A valine in a strand of YgiT-type zinc finger protein, a target from Enterobacteriaceae, offers a binder both a hydrophobic side chain and a backbone edge for hydrogen bonding. The binder here is a nanobody of 119 residues, numbered sequentially along its chain rather than by an antibody scheme. All structures and outcomes below are computed predictions, unverified by measurement.

Target: MKSVTKPCPICGEDALSFNQTNQLVNIKVKPPTIREVPSVVYVCDTHGWFSLSEQINRLVTSNDDPAAKQKLAVIVKERYVPEQDQPLALKPIESLA

Starting nanobody: EVQLVESGGGLVQPGGSLRLSCAASGFTFSSYDMSWVRQAPGKGLEWVSYINSDGSDINYADSVKGRFTISRDNSKNTLYLQMNSLRAEDTASYYCARLDKYYELLDVWGQGTLVTVSS

In the starting model, the binder's CDR3 pairs backbone to backbone with target Gln23 and Val25 and reaches across to target Ala89 and Lys91. Framework residues Val37, Leu45 and Trp47 cover the target's Pro32, Ile34 and Glu36. Each step is compared with the parent, the best design so far.

## Step 1: positions 52, 103 and 104

In our computational screen, serine in place of Asn52 (CDR2), with phenylalanine in place of Tyr103 and tyrosine in place of Glu104 (both CDR3), is predicted to weaken binding. The variant has no reliable pose. In the parent, Asn52 makes no lasting contact and Tyr103 only grazes target Val25, whereas Glu104 bonds to the Val25 backbone and forms a salt bridge with target Lys91. Losing that charge is a plausible cost, but the replacements cannot be separated.

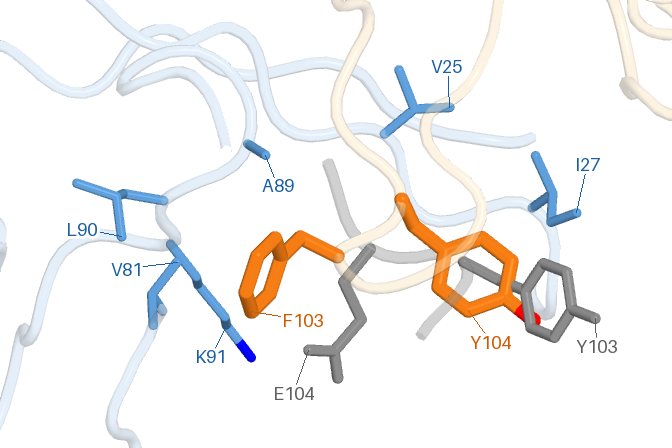
Tyrosine in place of Glu104 and phenylalanine in place of Tyr103 near target Val25, Ile27 and Lys91, with old side chains gray, new ones orange and target residues blue. Each close-up shows one of several predicted models, with close polar atoms joined by dashes; a bond that most other predictions lack is treated as absent in the text.

## Step 2: position 50

Lysine in place of Tyr50, in CDR2, reduces predicted affinity for the target. The parent's ring lies against target Ile27, while the variant cannot be placed with confidence. A charged amine is probably a poor partner for this hydrophobic surface.

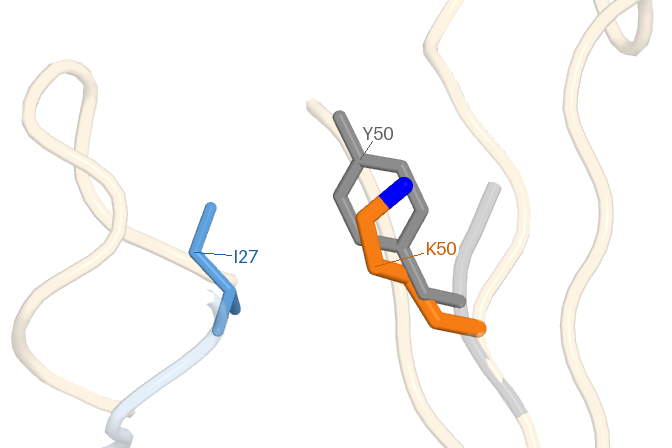
Lysine in place of Tyr50, beside target Ile27.

## Step 3: position 106

Modeling suggests that, with histidine in place of Leu106 in CDR3, the binder loses affinity. Leucine bonds through its backbone to target Gln23 and rests its side chain on target Val25 and Ile34. No dependable pose emerges with histidine, whose polar ring may fit badly between aliphatic neighbors.

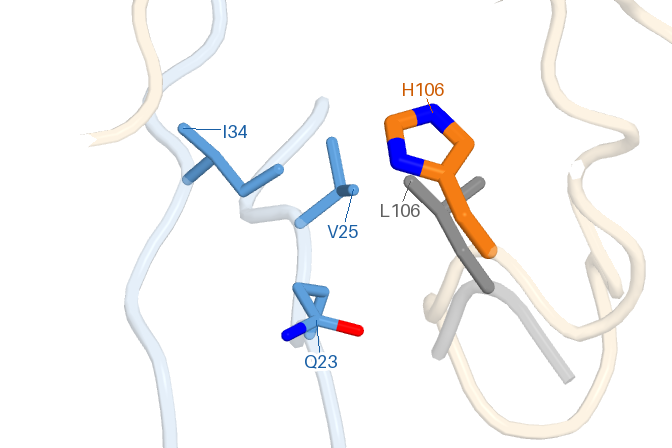
Histidine in place of Leu106, with target Gln23, Val25 and Ile34.

## Step 4: positions 104, 105 and 107

With isoleucine in place of Glu104, tyrosine in place of Leu105 and leucine in place of Asp107, all in CDR3, the modeled grip is looser than before. The variant's placement is uncertain. It gives up the glutamate's salt bridge and puts a larger ring where Leu105 nestles among target Asn22, Leu24, Ala89 and Lys91. Asp107 only skims target Leu88 and Ala89. Any of these replacements could contribute.

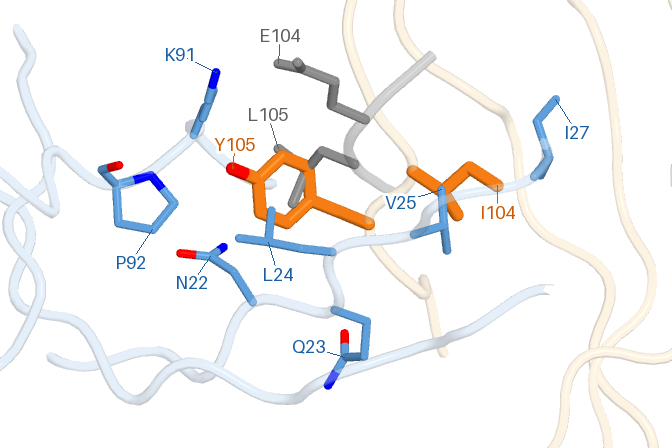
Tyrosine in place of Leu105 and isoleucine in place of Glu104, laid onto the parent's pose near target Leu24, Val25 and Lys91.

## Step 5: positions 50, 103 and 105

For aspartate in place of Tyr50, lysine in place of Tyr103 and isoleucine in place of Leu105, the computed call is weaker binding than the parent's. The model settles on no clear arrangement. Aspartate puts a charge where tyrosine covers target Ile27, and isoleucine branches closer to the backbone than the well-packed leucine does. The group's result says little about any one member.

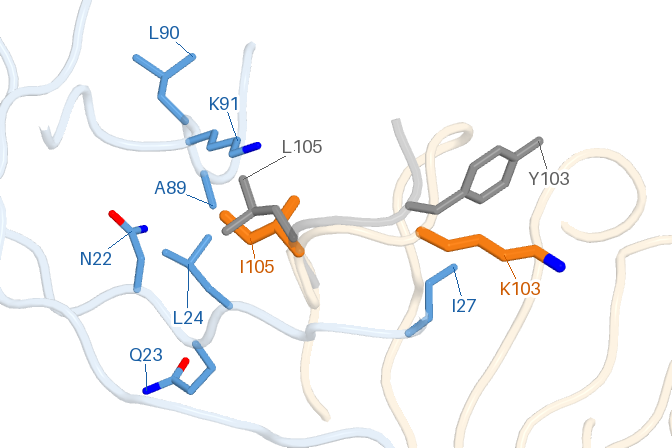
Isoleucine in place of Leu105 and lysine in place of Tyr103, near target Leu24, Ile27 and Lys91.

## Step 6: position 99

Isoleucine in place of Leu99, in CDR3, appears neutral in the predictions. Leucine sits against target Val25 and Ile27, which isoleucine only brushes. Elsewhere, binder Asn59 gains a hydrogen bond to target Lys30, perhaps offsetting the thinner packing. The parent stays.

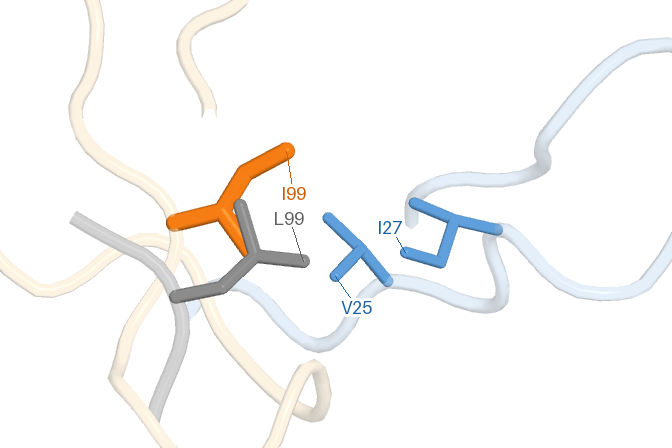
Isoleucine in place of Leu99, facing target Val25 and Ile27.

## Step 7: position 103

Lysine in place of Tyr103, now alone, is predicted to strengthen binding. Where tyrosine hardly reaches target Val25, lysine lies against target Ile27, probably using its hydrocarbon stem while the charged tip stays solvated. This suggests that the loss in step 5 comes from the accompanying replacements. The variant becomes the parent.

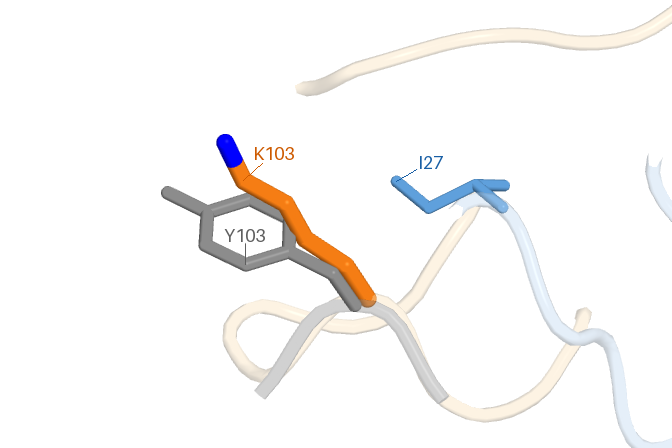
Lysine in place of Tyr103, beside target Ile27.

## Step 8: positions 33, 50 and 105

Tyrosine in place of Asp33 (CDR1), leucine in place of Tyr50 and methionine in place of Leu105 together enhance predicted affinity. The pose shifts. Tyr33 covers target Ile27, which aspartate scarcely touches, while position 50 moves from Ile27 to target Pro32. Met105 keeps this parent's contacts with target Leu24 and Lys91 and adds Ala89 and Leu90.

Binder Lys103 now hydrogen-bonds to the backbone of target Ala89, and both lies against target Lys91 and bonds to it through its own backbone. In exchange, the framework contacts of Val37, Leu45 and Trp47 with target Ile34, Glu36 and Pro32, respectively, are lost. Better hydrophobic matching may explain the gain, though no single replacement can be credited. All three are carried forward.

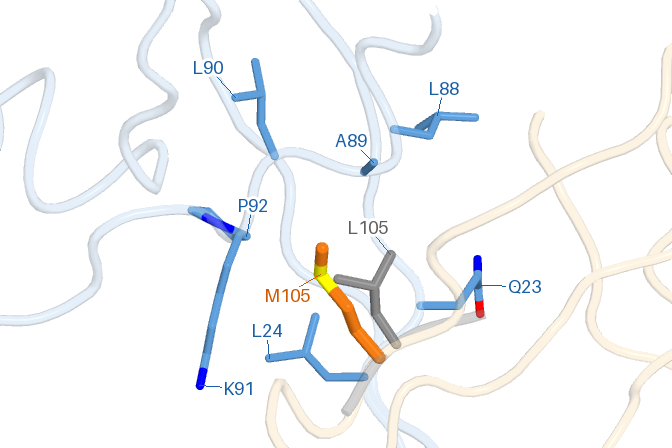
Methionine in place of Leu105, among target Leu24, Ala89, Leu90 and Lys91.

## Step 9: position 102

With glycine in place of Tyr102, in CDR3, the modeled binder retains its affinity. A glancing contact with target Lys91 disappears, and binder Leu45 picks up target Gln23. The ring seems to contribute little, and the parent is kept.

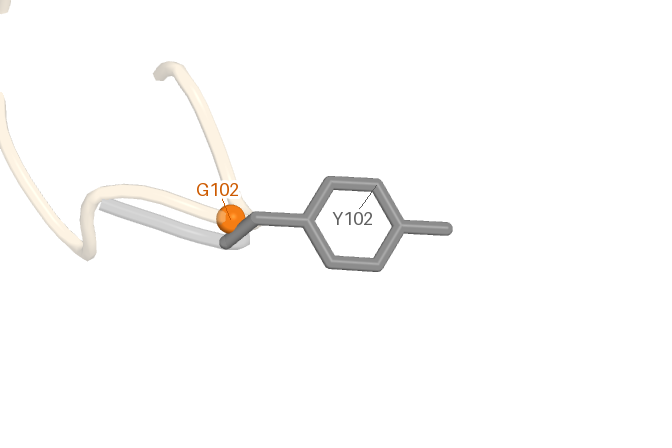
Glycine in place of Tyr102, with no target residue close enough to be drawn.

## Step 10: position 105

With phenylalanine in place of Met105, the predicted grip is looser. The ring meets the same target residues, Leu24, Ala89, Leu90 and Lys91, but binder Lys103 loses its hydrogen bonds and binder Tyr33 leaves target Ile27. New framework contacts, Leu45 with target Gln23 and Trp47 with target Pro31 and Pro32, do not compensate. A rigid ring may displace neighbors that flexible methionine leaves in position.

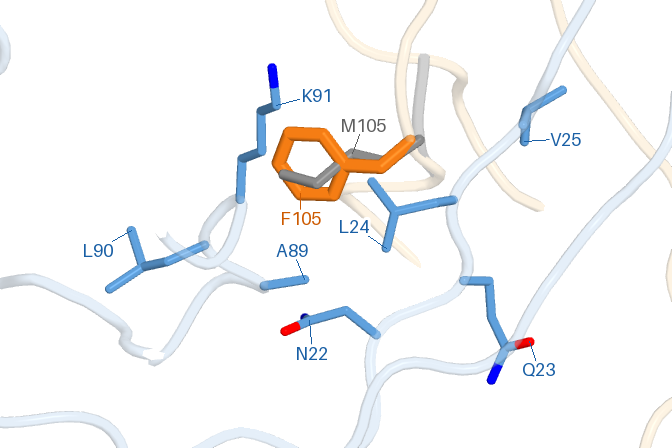
Phenylalanine in place of Met105, among target Leu24, Ala89, Leu90 and Lys91.

## Step 11: positions 99 and 106

For phenylalanine in place of Leu99 and valine in place of Leu106, the computed call is much weaker binding. Phe99 still contacts target Val25 and Ile27. Val106 keeps the backbone bond and packing with target Gln23 but no longer reaches Val25. Binder Leu50 also loses target Pro32, while binder Trp47 gains it and Leu45 meets target Gln23. The shorter side chain at 106 may leave a gap, but its effect is not isolated.

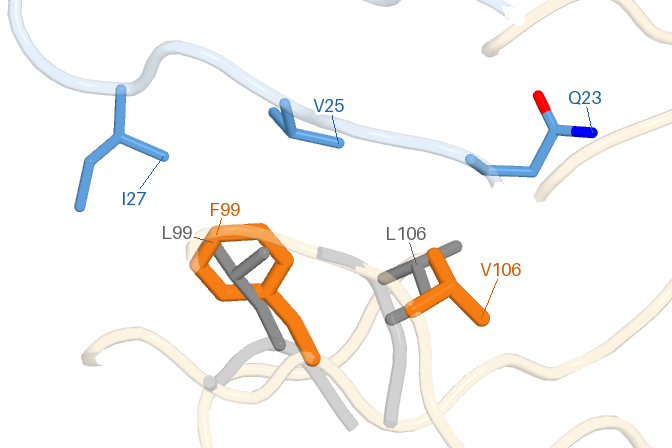
Valine in place of Leu106 and phenylalanine in place of Leu99, with target Gln23, Val25 and Ile27.

## Step 12: position 104

Leucine in place of Glu104 appears to compromise binding in the model. The backbone bond to target Val25 survives, but the glutamate's salt bridge, made with target Lys28 in this parent, gives way to packing against target Ile27. Binder Leu45 also gains target Gln23. Near these lysines, a negative charge seems worth more than added hydrophobic contact.

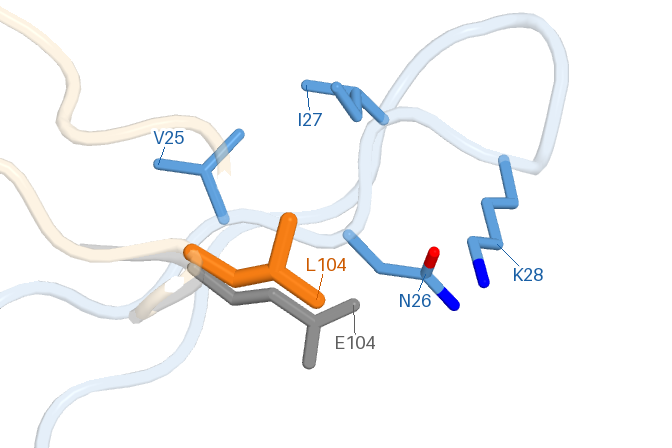
Leucine in place of Glu104, near target Val25, Ile27 and Lys28.

## Step 13: position 103

In the screen, arginine in place of Lys103 is predicted to weaken binding. It preserves the hydrogen bonds to target Ala89 and Lys91 but loses the packing against Lys91, while binder Leu45 gains target Gln23. Positive charge alone is apparently not enough, and the slimmer lysine may simply fit better.

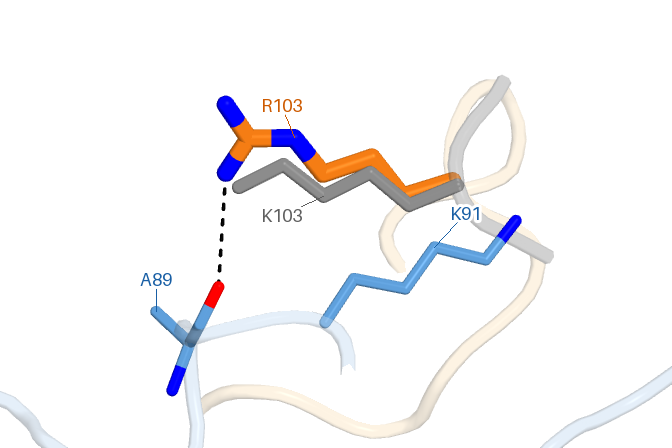
Arginine in place of Lys103, with target Ala89 and Lys91.

## Step 14: position 105

Arginine in place of Met105 sharply reduces predicted affinity, and no trustworthy pose remains. Methionine occupies a largely nonpolar niche formed by target Leu24, Ala89, Leu90 and the stem of Lys91. Burying a positive charge there, close to a lysine, is likely to be costly.

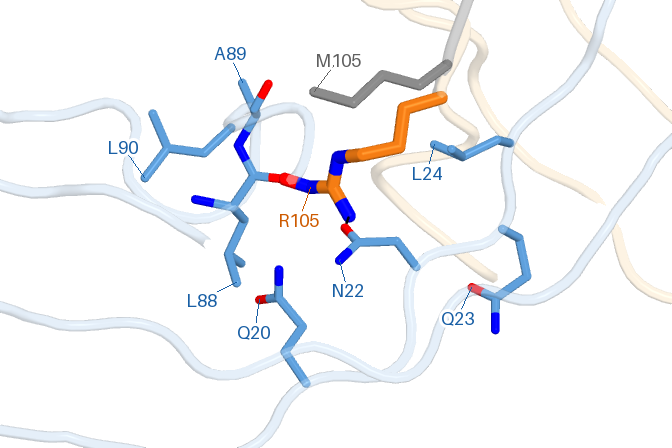
Arginine in place of Met105, near target Leu24, Ala89 and Leu90.

## Step 15: positions 33, 102 and 104

Modeling suggests that the binder loses affinity with proline in place of Tyr33, arginine in place of Tyr102 and tyrosine in place of Glu104. Pro33 gives up target Ile27, and Arg102 finds no steady partner. Tyr104 keeps the backbone bond to target Val25 but cannot form the salt bridge with target Lys28. The losses at 33 and 104 are plausible causes, though their shares are unknown.

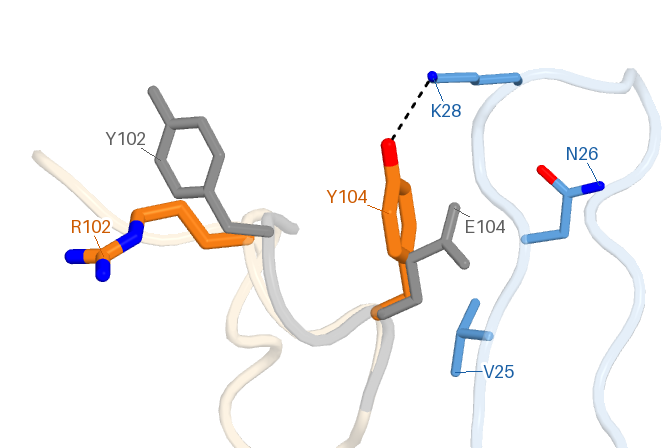
Tyrosine in place of Glu104 and arginine in place of Tyr102, with target Val25, Asn26 and Lys28.

## Step 16: position 50

With arginine in place of Leu50, the predicted grip is far looser. Leucine rests on target Pro32, whereas the arginine variant has no convincing pose. Together with the lysine and aspartate variants, this suggests that the position needs an uncharged side chain.

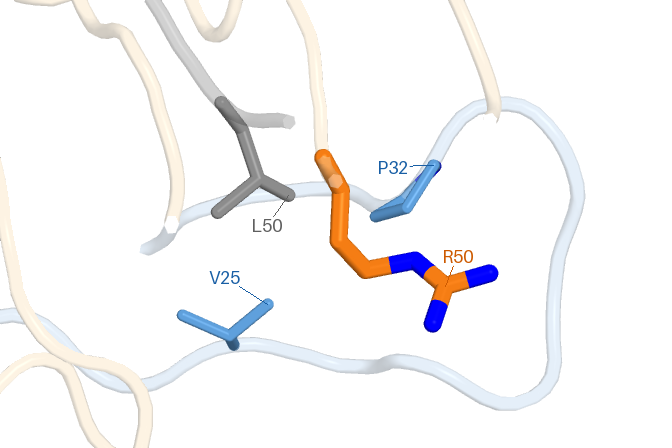
Arginine in place of Leu50, near target Val25 and Pro32.

## Step 17: positions 99 and 108

For tyrosine in place of Leu99 and isoleucine in place of Val108, both in CDR3, the computed call is improved binding. Tyr99 keeps the packing on target Val25 and Ile27 and adds a hydrogen bond to the Val25 backbone. Ile108, like valine, leans on target Gln86. The new bond, which phenylalanine lacks in step 11, is an attractive explanation, but neither replacement is tested alone. Both enter the parent.

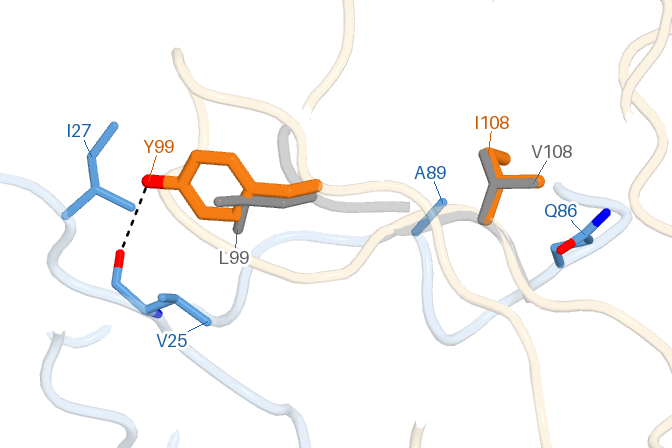
Tyrosine in place of Leu99 and isoleucine in place of Val108, with target Val25, Ile27 and Gln86.

## Step 18: position 33

Phenylalanine in place of Tyr33 appears neutral in the model. Either ring covers target Ile27, so the hydroxyl seems dispensable. The parent keeps its tyrosine.

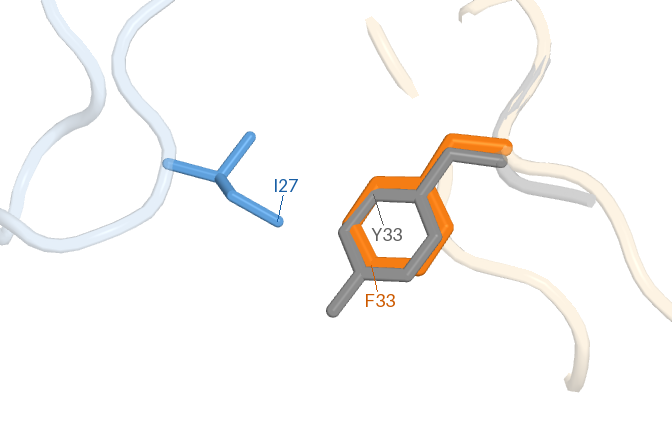
Phenylalanine in place of Tyr33, against target Ile27.

## The resulting design

The best design is the variant from step 17, carrying Tyr33, Leu50, Tyr99, Lys103, Met105 and Ile108. It is predicted to bind far better than the start, with moderate confidence in the modeled interface.

Final nanobody: EVQLVESGGGLVQPGGSLRLSCAASGFTFSSYYMSWVRQAPGKGLEWVSLINSDGSDINYADSVKGRFTISRDNSKNTLYLQMNSLRAEDTASYYCARYDKYKEMLDIWGQGTLVTVSS

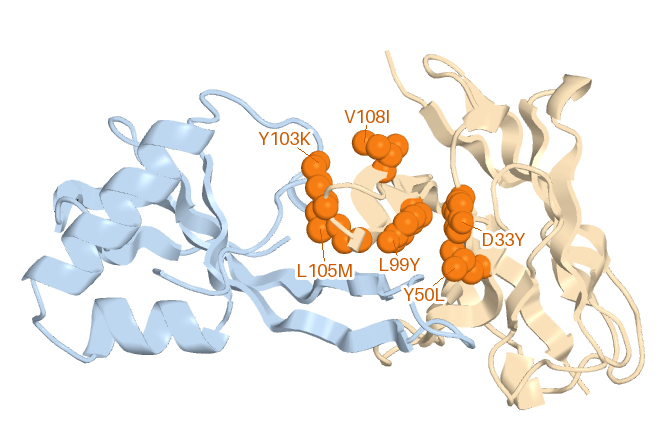
The final complex, with the target pale blue, the binder pale orange and side chains that differ from the start as orange spheres.

## What the target wants

The predictions favor a CDR3 that pairs with the target's strand, through backbone bonds from binder 104 to target Val25 and from binder 106 to target Gln23. Leucine at 106 also covers Val25. Glutamate is preferred at 104, although its salt bridge changes partner and is absent from the final model.

Against target Ala89 to Lys91, they favor lysine at binder 103 and flexible, nonpolar methionine at 105. Target Val25 and Ile27 suit tyrosine at binder 99, Ile27 accepts either tyrosine or phenylalanine at 33, and target Pro32 suits leucine at 50. At the edges, binder Asp57 forms a salt bridge with target Lys30, and binder Trp47, Ile108 and Trp109 meet target Ile34, Gln86 and Leu88, respectively. Binder position 102 appears to matter little.

The predictions argue against charge at binder position 50, arginine or phenylalanine at 105, arginine at 103, a hydrophobic replacement for Glu104, and histidine or, less certainly, valine at 106.